Scientist: The binder covers a surface made of the target's N-terminal strand, a helix and the loops beside them. The target is a sequestosome-1-like protein from Mytilus, possibly just one domain of it, and the binder is a nanobody.

Target sequence: MSLTVKAFLVKKGEEKREIRRFSVPADVSTSFSHLQEKILETYPSLKQGNFNLFWTDPDGDQIAFSTDKELTEALGFVENGVFKIKIKETKREDCEQEK

Starting nanobody: QVQLVESGGGLVQAGDSLRLSCAASGRSLDNFIIAWFRQAPGKEREFVAAINVLLDRTYYADSVRGRFTISKDNAKNTVNLRMNSLKSEDTAIYYCAAIAPYALRRAIKNGTDGYWGQGTQVTVSS

Predicted structure:
């Protein structure tokens, strides 16, 4: 039993999206940290701490999530075994600007 | 792997109460929704009740709302179904299931997702 995640990476200032699919085993599907690790494996351009995750509720609103409980709430709206998320990269340079 | 064992079934009269228990072994249930389904002779399996322990949220089929109560017993690490005001229509094999949250809607509709116990018979005589 596994969950299919369809992720849409939207980099700020870019017109194209990087769309990827990956699977998450059922027994860790409510672990936010496991999802983060899988995203980092799937999108090599992302750095830990430099992106936020969103799902779209039935009202059409983009809902942020960052905890096991928030993830579990979102999973309750899945109907066809595909969990769609948006990844929004935060704008930080690889090298911190001088203070 | 989740292994589930139901208990508490039996023969009762209409109007009686009965308590079913679902015990899990092997793995933690914390990441699963625990649900009860039932199947009467010649009918398809139908959803009865579910509990999402992480969200502290319960779900009931319309046919049992107000009569049945699902709860978690933390001391015994079991999920219980208290069935009050039993009717002959409640006669069925009752199954406990552990269902990933993303699969609950599909399991309610189709009765095929999740890890399932072997069932316990409840018979309600007039």
């Amino acid at each position: 039993m596994s969950l299919t995640v369809k992720a849409f990476l939207v980099k700020k200032g870019e017109e194209k999206r990087e769309i990827r699919r990956f699977s998450v085993p059922a027994d860790v599907s409510t672990s936010f940290s496991h999802l983060q690790e899988k995203i980092l494996e799937t999108y090599p351009s992302l750095k830990q701490g430099n992106f936020n995750l969103f799902w779209t509720d039935p009202d059409g609103d983009q809902i942020a999530f960052s905890t096991d409980k928030e993830l579990t709430e979102a999973l309750g709206f899945v109907e066809n075994g595909v969990f769609k998320i948006k990844i929004k990269e935060t704008k930080r340079e690889d090298c911190e600007q001088e203070k | 792997q989740v292994q589930l064992v139901e208990s508490g079934g039996g023969l009762v009269q209409a109007g009686d109460s009965l308590r079913l228990s679902c015990a899990a072994s092997g793995r933690s249930l914390d990441n699963f929704i625990i649900a009860w389904f039932r199947q009467a002779p010649g009918k398809e399996r139908e959803f009865v009740a579910a509990i999402n322990v992480l969200l502290d949220r319960t779900y009931y089929a319309d046919s049992v709302r107000g009569r049945f109560t699902i709860s978690k017993d933390n001391a015994k690490n079991t999920v219980n179904l208290r069935m009050n005001s039993l009717k002959s229509e409640d006669t069925a094999i009752y199954y406990c299931a552990a269902i990933a949250p993303y699969a609950l809607r599909r399991a309610i509709k189709n009765g095929t997702d999740g890890y399932w116990g072997q069932g316990t018979q409840v018979t309600v005589s007039s």

Colleague: Numbering runs sequentially along each chain, with no antibody scheme. Every structure and effect we discuss is computed, and none rests on a binding measurement.

Scientist: What does Y102G do? The binder's Tyr102, in CDR3, hydrogen-bonds to the backbone of target Ser2 and lies against Ser2, Leu3, Ala26, Ser29, Leu75 and Val78.

Colleague: It is predicted to destabilize the complex severely. The binder can no longer be placed reliably, probably because glycine leaves that largely nonpolar pocket empty.

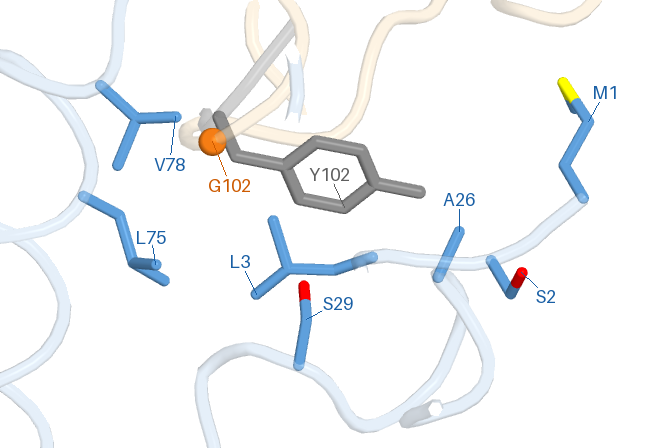
Y102G by target Ser2, Leu3, Leu75 and Val78, with the old side chain gray, the new orange and target residues blue. Throughout, dashed lines are the polar contacts of just the one model drawn; some don't hold up in repeat predictions, and the text doesn't count them.

Scientist: And G114K? Gly114 of CDR3 only grazes the target's Met1.

Colleague: Predicted stability is essentially unchanged. Lysine also just grazes Met1, so it seems too peripheral to matter. The binder's Pro101 gains contact with target Leu75, and Tyr102 with Met1, to no evident benefit.

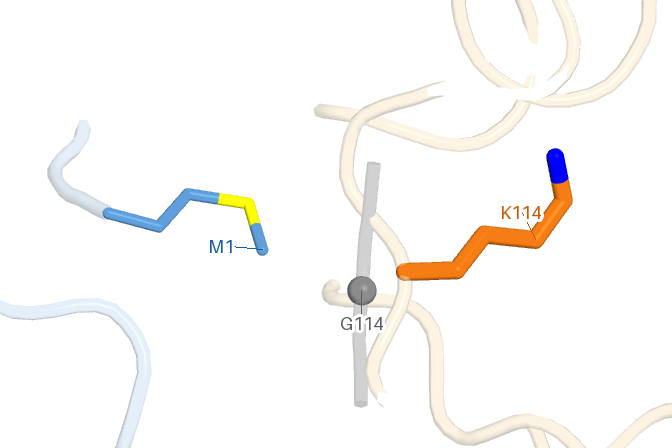
G114K beside target Met1.

Scientist: What about R106G, where the CDR3 arginine brushes target Asn80 and Gly81?

Colleague: The complex is predicted to be about as stable as before. Glycine keeps no steady contact, while the binder's Tyr115 reaches Met1. The arginine apparently contributes little.

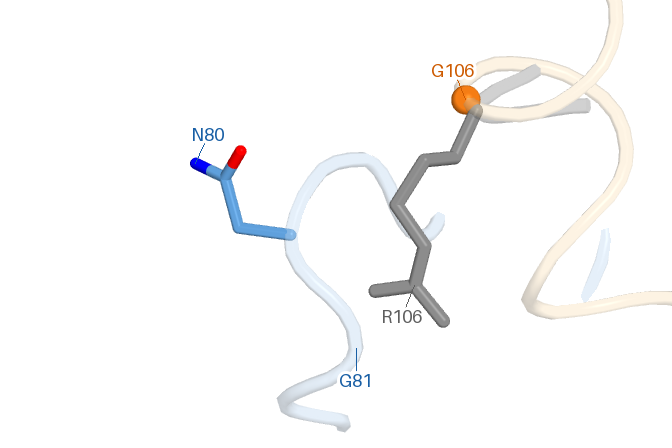
R106G near target Asn80 and Gly81.

Scientist: Ala100 in CDR3 lightly touches target Ala26 and Ser29. How does A100N fare?

Colleague: A large destabilization is predicted. Asparagine makes the same faint contacts, so they don't explain it. Perhaps a polar amide is awkward here, or it disturbs the loop leading to Tyr102.

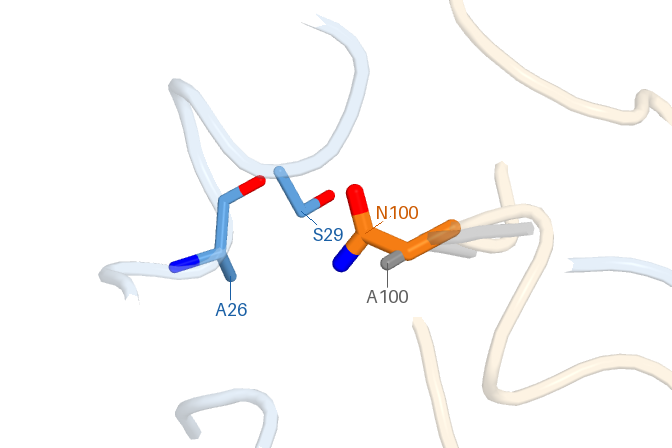
A100N near target Ala26 and Ser29.

Scientist: In CDR2, Leu55 rests against Lys69 and Thr72 of the target helix. What happens with L55Q?

Colleague: That is predicted to destabilize the complex. Glutamine keeps Thr72 and hydrogen-bonds to the Lys69 backbone. The binder's Leu54 loses Lys69, and Tyr115 replaces Asp113 against Met1. The hydrogen bond probably cannot make up for leucine's nonpolar fit.

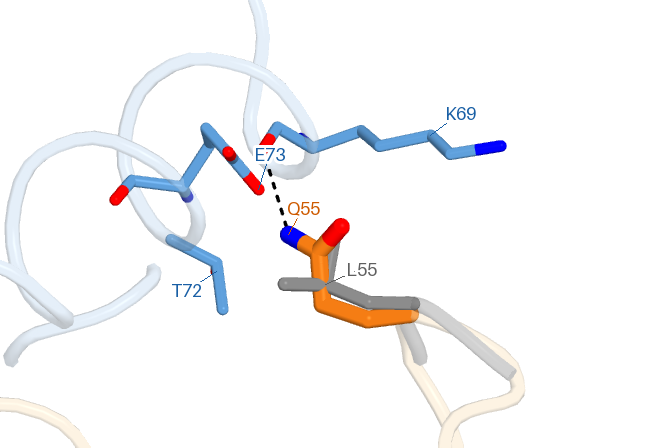
L55Q with target Lys69, Thr72 and Glu73.

Scientist: Y102V puts valine where the tyrosine fills its pocket and bonds to Ser2. What follows?

Colleague: The complex is predicted to be far less stable, with no dependable binding arrangement. Valine is hydrophobic, but likely too short to span the pocket.

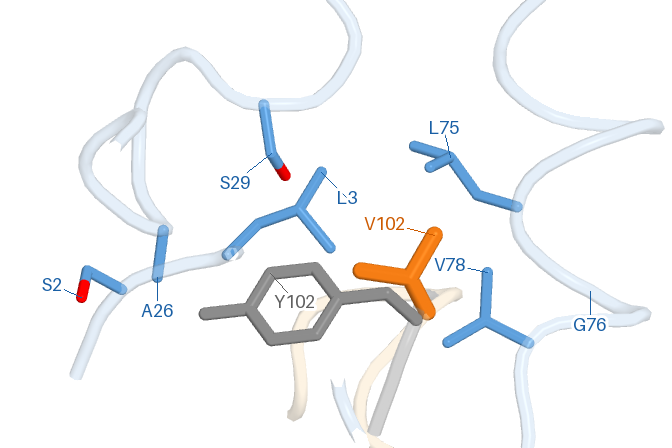
Y102V laid onto the earlier design's pose, with target Ser2, Leu3, Leu75 and Val78.

Scientist: And Y102W, with tryptophan replacing that same tyrosine?

Colleague: The prediction is neither stabilizing nor destabilizing. Tryptophan contacts target Met1, Ser2, Leu3, Ala26, Leu75 and Val78, and hydrogen-bonds to Ser29 instead of Ser2. Another large aromatic with a hydrogen-bond donor seems able to do the job, though the best design so far keeps tyrosine.

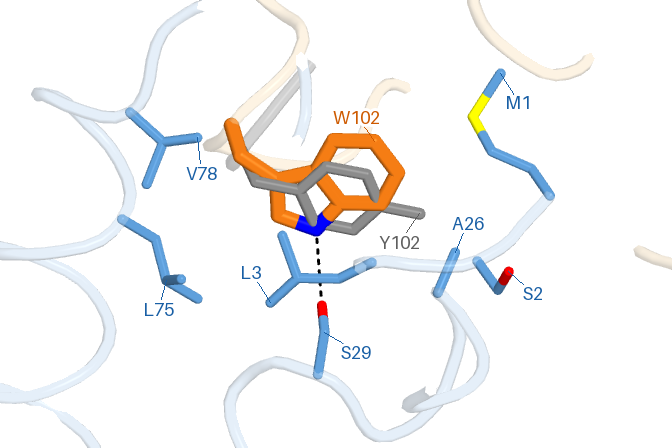
Y102W among target Met1, Ser2, Leu3, Ala26, Ser29, Leu75 and Val78.

Scientist: What if Y102M puts methionine in the tyrosine's place between Leu3, Leu75 and Val78?

Colleague: It is predicted to destabilize the complex greatly, and the binder's position becomes uncertain. A flexible nonpolar chain appears insufficient. Only the broad aromatic rings hold up here, and since both also form a hydrogen bond, shape and bonding can't be separated.

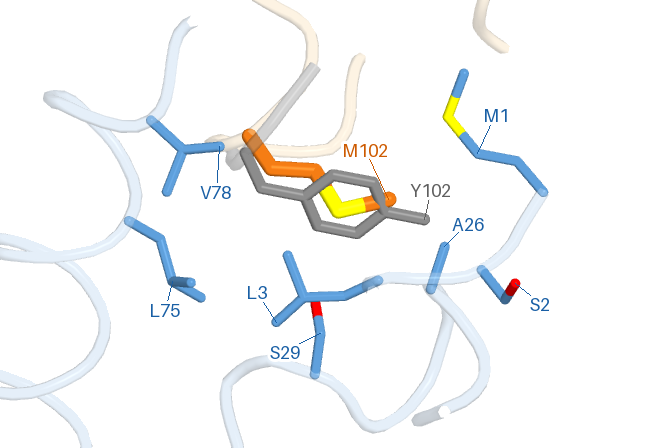
Y102M with target Ser2, Leu3, Ala26, Leu75 and Val78.

Scientist: How about A100P, at the alanine that just reaches Ala26 and Ser29?

Colleague: This is predicted to stabilize the complex, and it becomes the best design so far. Proline sits against target Met1 and Ala26, while the binder's Asp113 loosens from Met1. Unlike asparagine, it offers a compact nonpolar surface, and it may also stiffen CDR3.

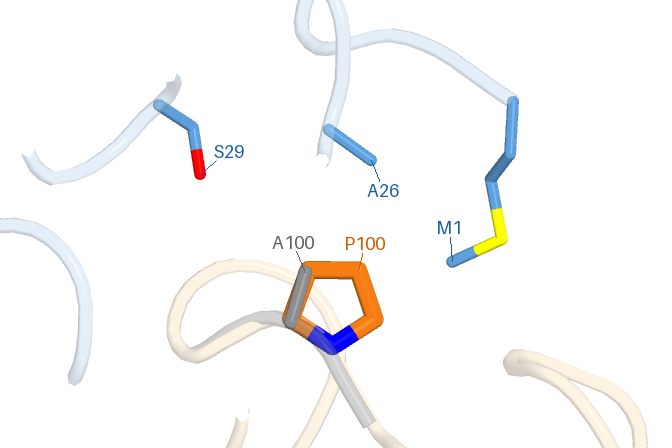
A100P with target Met1, Ala26 and Ser29.

Scientist: With Pro100 in place, Asp113 of CDR3 only skims Met1. What does D113Y do?

Colleague: Destabilization is predicted. The new tyrosine finds no steady partner, and other contacts shift. Binder residues Asn31 and Arg106 gain contact with target Asp27 and Phe77, respectively, but Pro100 loses Ala26, Pro101 loses Thr72, and Tyr102 moves its hydrogen bond from Ser2 to Met1. Aspartate may help shape the loop.

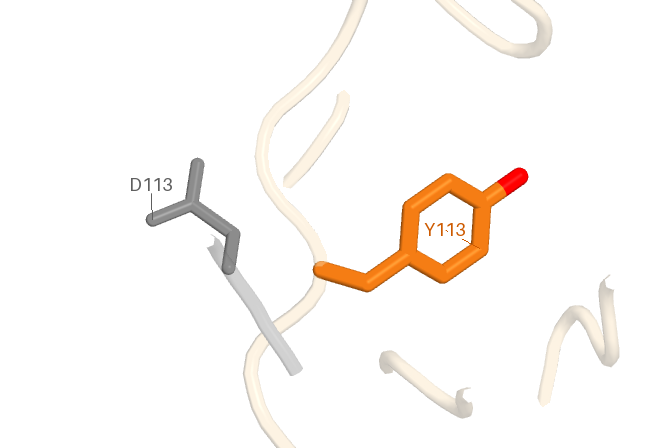
D113Y, with the old binder laid onto the new pose and no target residue close enough to draw.

Scientist: What of L55W, replacing the leucine that lies on Lys69 and Thr72?

Colleague: The complex is predicted to be strongly destabilized. Tryptophan touches both residues, but the neighbouring Leu54 loses target Thr72, so the ring may be too bulky. Together with glutamine, this suggests a preference for a medium-sized nonpolar side chain.

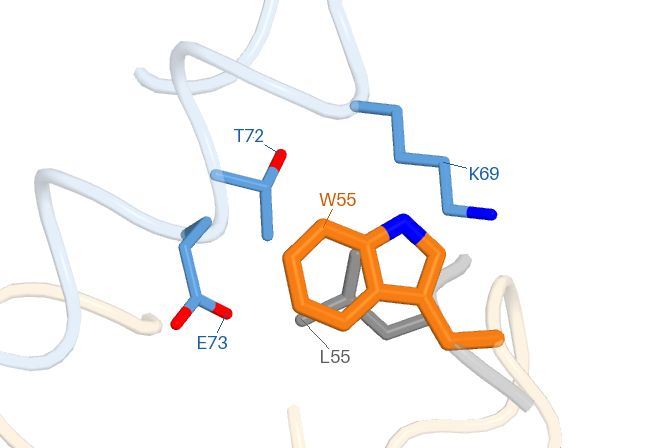
L55W against target Lys69, Thr72 and Glu73.

Scientist: That neighbour, Leu54, contacts target Asp68 and Thr72 in the best design so far. And L54K?

Colleague: Predicted stability hardly moves. Lysine keeps Thr72 and hydrogen-bonds to target Thr30, which plausibly offsets losing Asp68. Leucine stays.

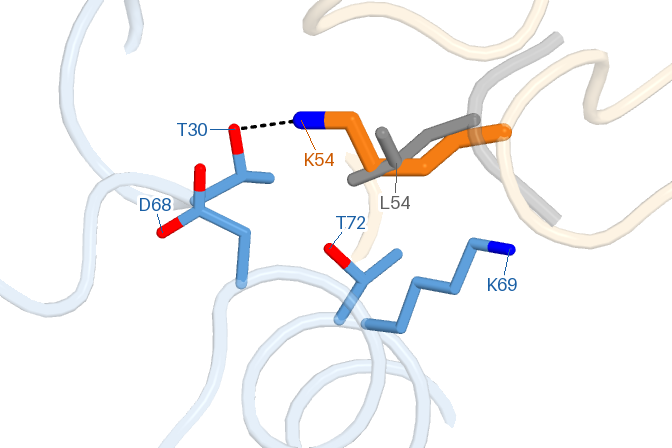
L54K with target Thr30, Asp68, Lys69 and Thr72.

Scientist: In CDR1, Asn31 hydrogen-bonds to target Thr30 and the backbone of Asp27. How does N31I turn out?

Colleague: Stabilization is predicted, so Ile31 joins Pro100 in the best design so far. Both hydrogen bonds go, isoleucine leans on Asp27, and the binder's Tyr115 meets Met1. Surface hydrogen bonds compete with water, so a snug nonpolar contact may be worth more.

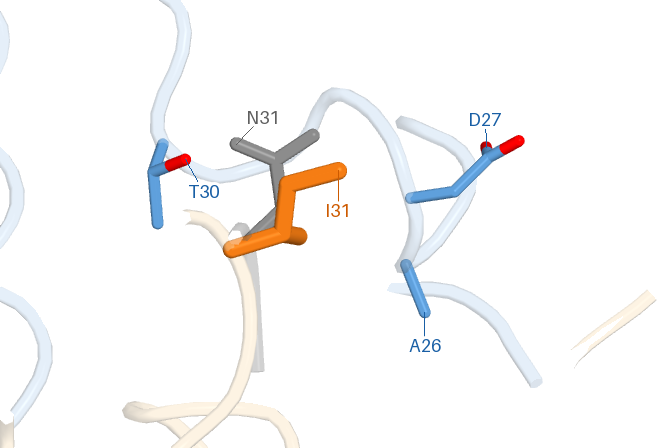
N31I with target Ala26, Asp27 and Thr30.

Scientist: Does G114I change anything, at the glycine on the fringe of Met1?

Colleague: No real change is predicted. Isoleucine makes only the same glancing contact, as lysine does, which suggests this position has little to grip.

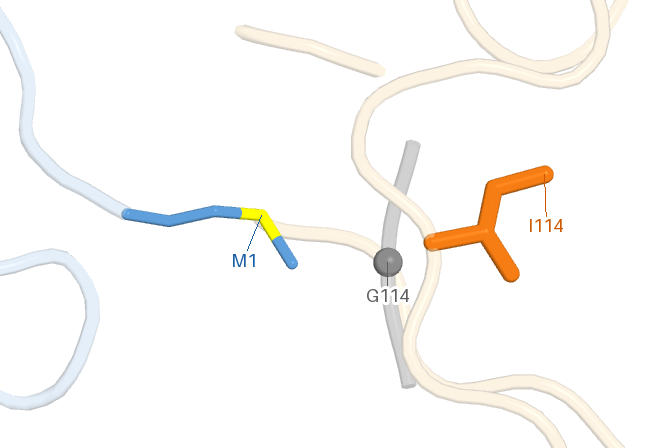
G114I beside target Met1.

Scientist: And R106S? Arg106 now brushes target Glu79, Asn80 and Gly81.

Colleague: The predicted effect is neutral. Serine has no lasting target contact. As with glycine, removing the charge seems to cost nothing appreciable, and the substitution isn't kept.

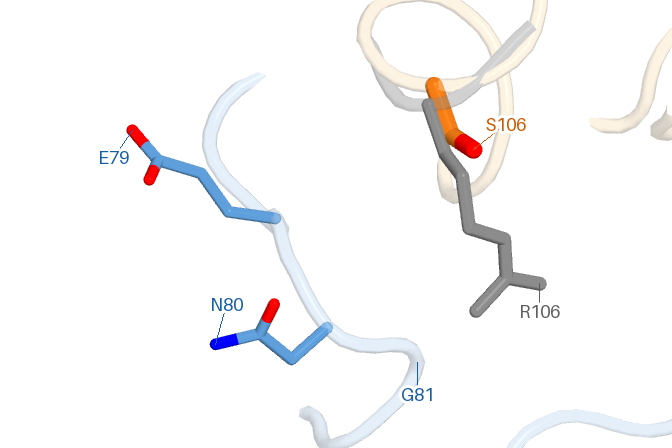
R106S near target Glu79, Asn80 and Gly81.

Scientist: Pro101 in CDR3 sits against target Thr30 and Thr72. What comes of P101T?

Colleague: It is predicted to destabilize the complex sharply. Threonine contacts Thr72 and Leu75 but not Thr30. The binder's Phe32 also loses Asp27, and Leu54 loses Lys69. With all three CDRs affected, proline's rigid ring may be setting how the binder seats.

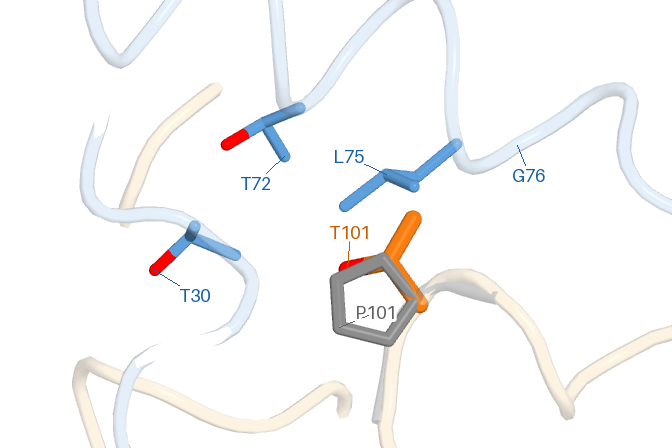
P101T with target Thr30, Thr72, Leu75 and Gly76.

Scientist: What about I31L, swapping the isoleucine on Asp27 for its isomer?

Colleague: The complex is predicted to lose stability. Leucine only grazes target Asp27 and Thr30. Hydrophobicity alone apparently isn't enough, and isoleucine's branch near the backbone may fit better.

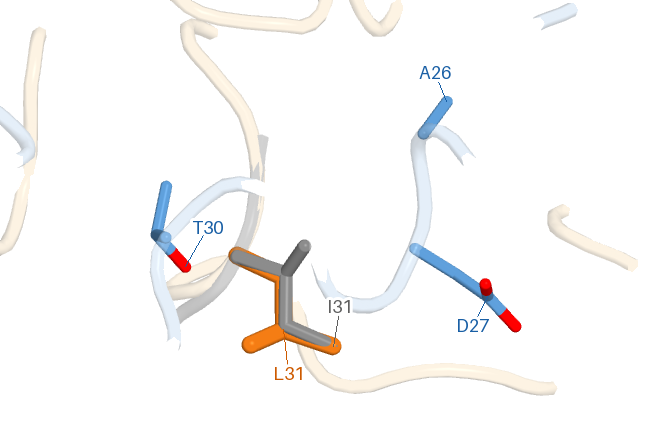
I31L with target Ala26, Asp27 and Thr30.

Scientist: Leu54 currently lies against target Lys69 and Thr72. What does L54F do?

Colleague: It is predicted to stabilize the complex, and it is carried into the best design so far. Phenylalanine covers Asp68 as well as Lys69 and Thr72. Its flat ring probably covers more of the helix than leucine or lysine can.

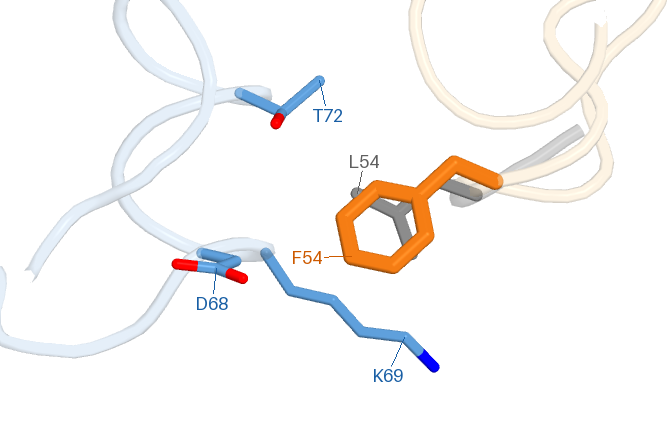
L54F against target Asp68, Lys69 and Thr72.

Scientist: Arg57 in CDR2 forms a salt bridge with target Glu73. What happens with R57E?

Colleague: The prediction is a less stable complex. Glutamate puts a negative charge close to Glu73, likely turning attraction into repulsion, so arginine stays.

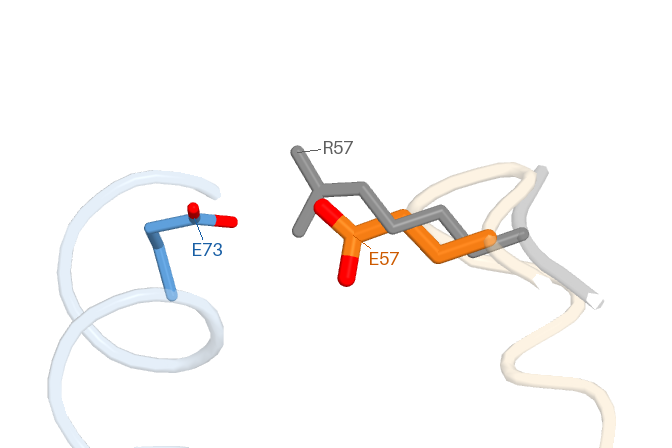
R57E near target Glu73.

Scientist: Which design is best overall?

Colleague: The one combining A100P, N31I and L54F. Its modelled interface is confident, and the complex is predicted to be much more stable than the starting one.

Final nanobody: QVQLVESGGGLVQAGDSLRLSCAASGRSLDIFIIAWFRQAPGKEREFVAAINVFLDRTYYADSVRGRFTISKDNAKNTVNLRMNSLKSEDTAIYYCAAIPPYALRRAIKNGTDGYWGQGTQVTVSS

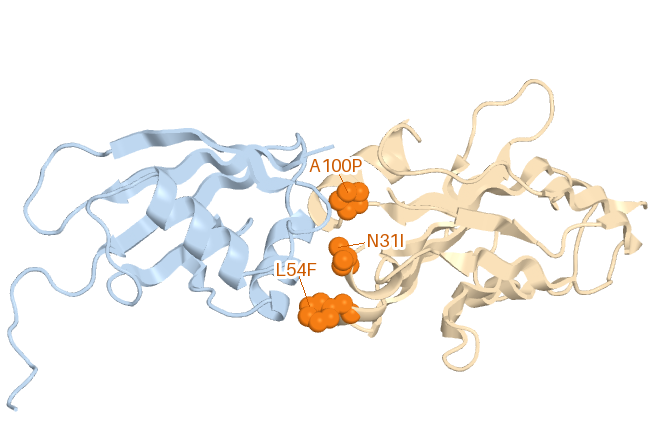
The final complex, with the target pale blue, the binder pale orange and side chains that differ from the start as orange spheres.

Scientist: So what does this target want from a binder?

Colleague: The predictions favor a large aromatic, tyrosine or tryptophan, at binder position 102, in the pocket around target Leu3, Leu75 and Val78, preceded by prolines at 100 and 101. Against the target helix, they favor phenylalanine at 54, leucine at 55 and arginine at 57, paired with Glu73. Isoleucine at 31 suits target Asp27. The binder's Phe32 also contacts Asp27, and its Arg105 bonds to Glu79 and the Gly76 backbone, but neither is varied, so their worth is untested.

Binder positions 106 and 114 look tolerant, with little to offer. The predictions argue against glycine, valine or methionine at 102, asparagine at 100, threonine at 101, glutamine or tryptophan at 55, leucine at 31, tyrosine at 113, and a negative charge facing Glu73.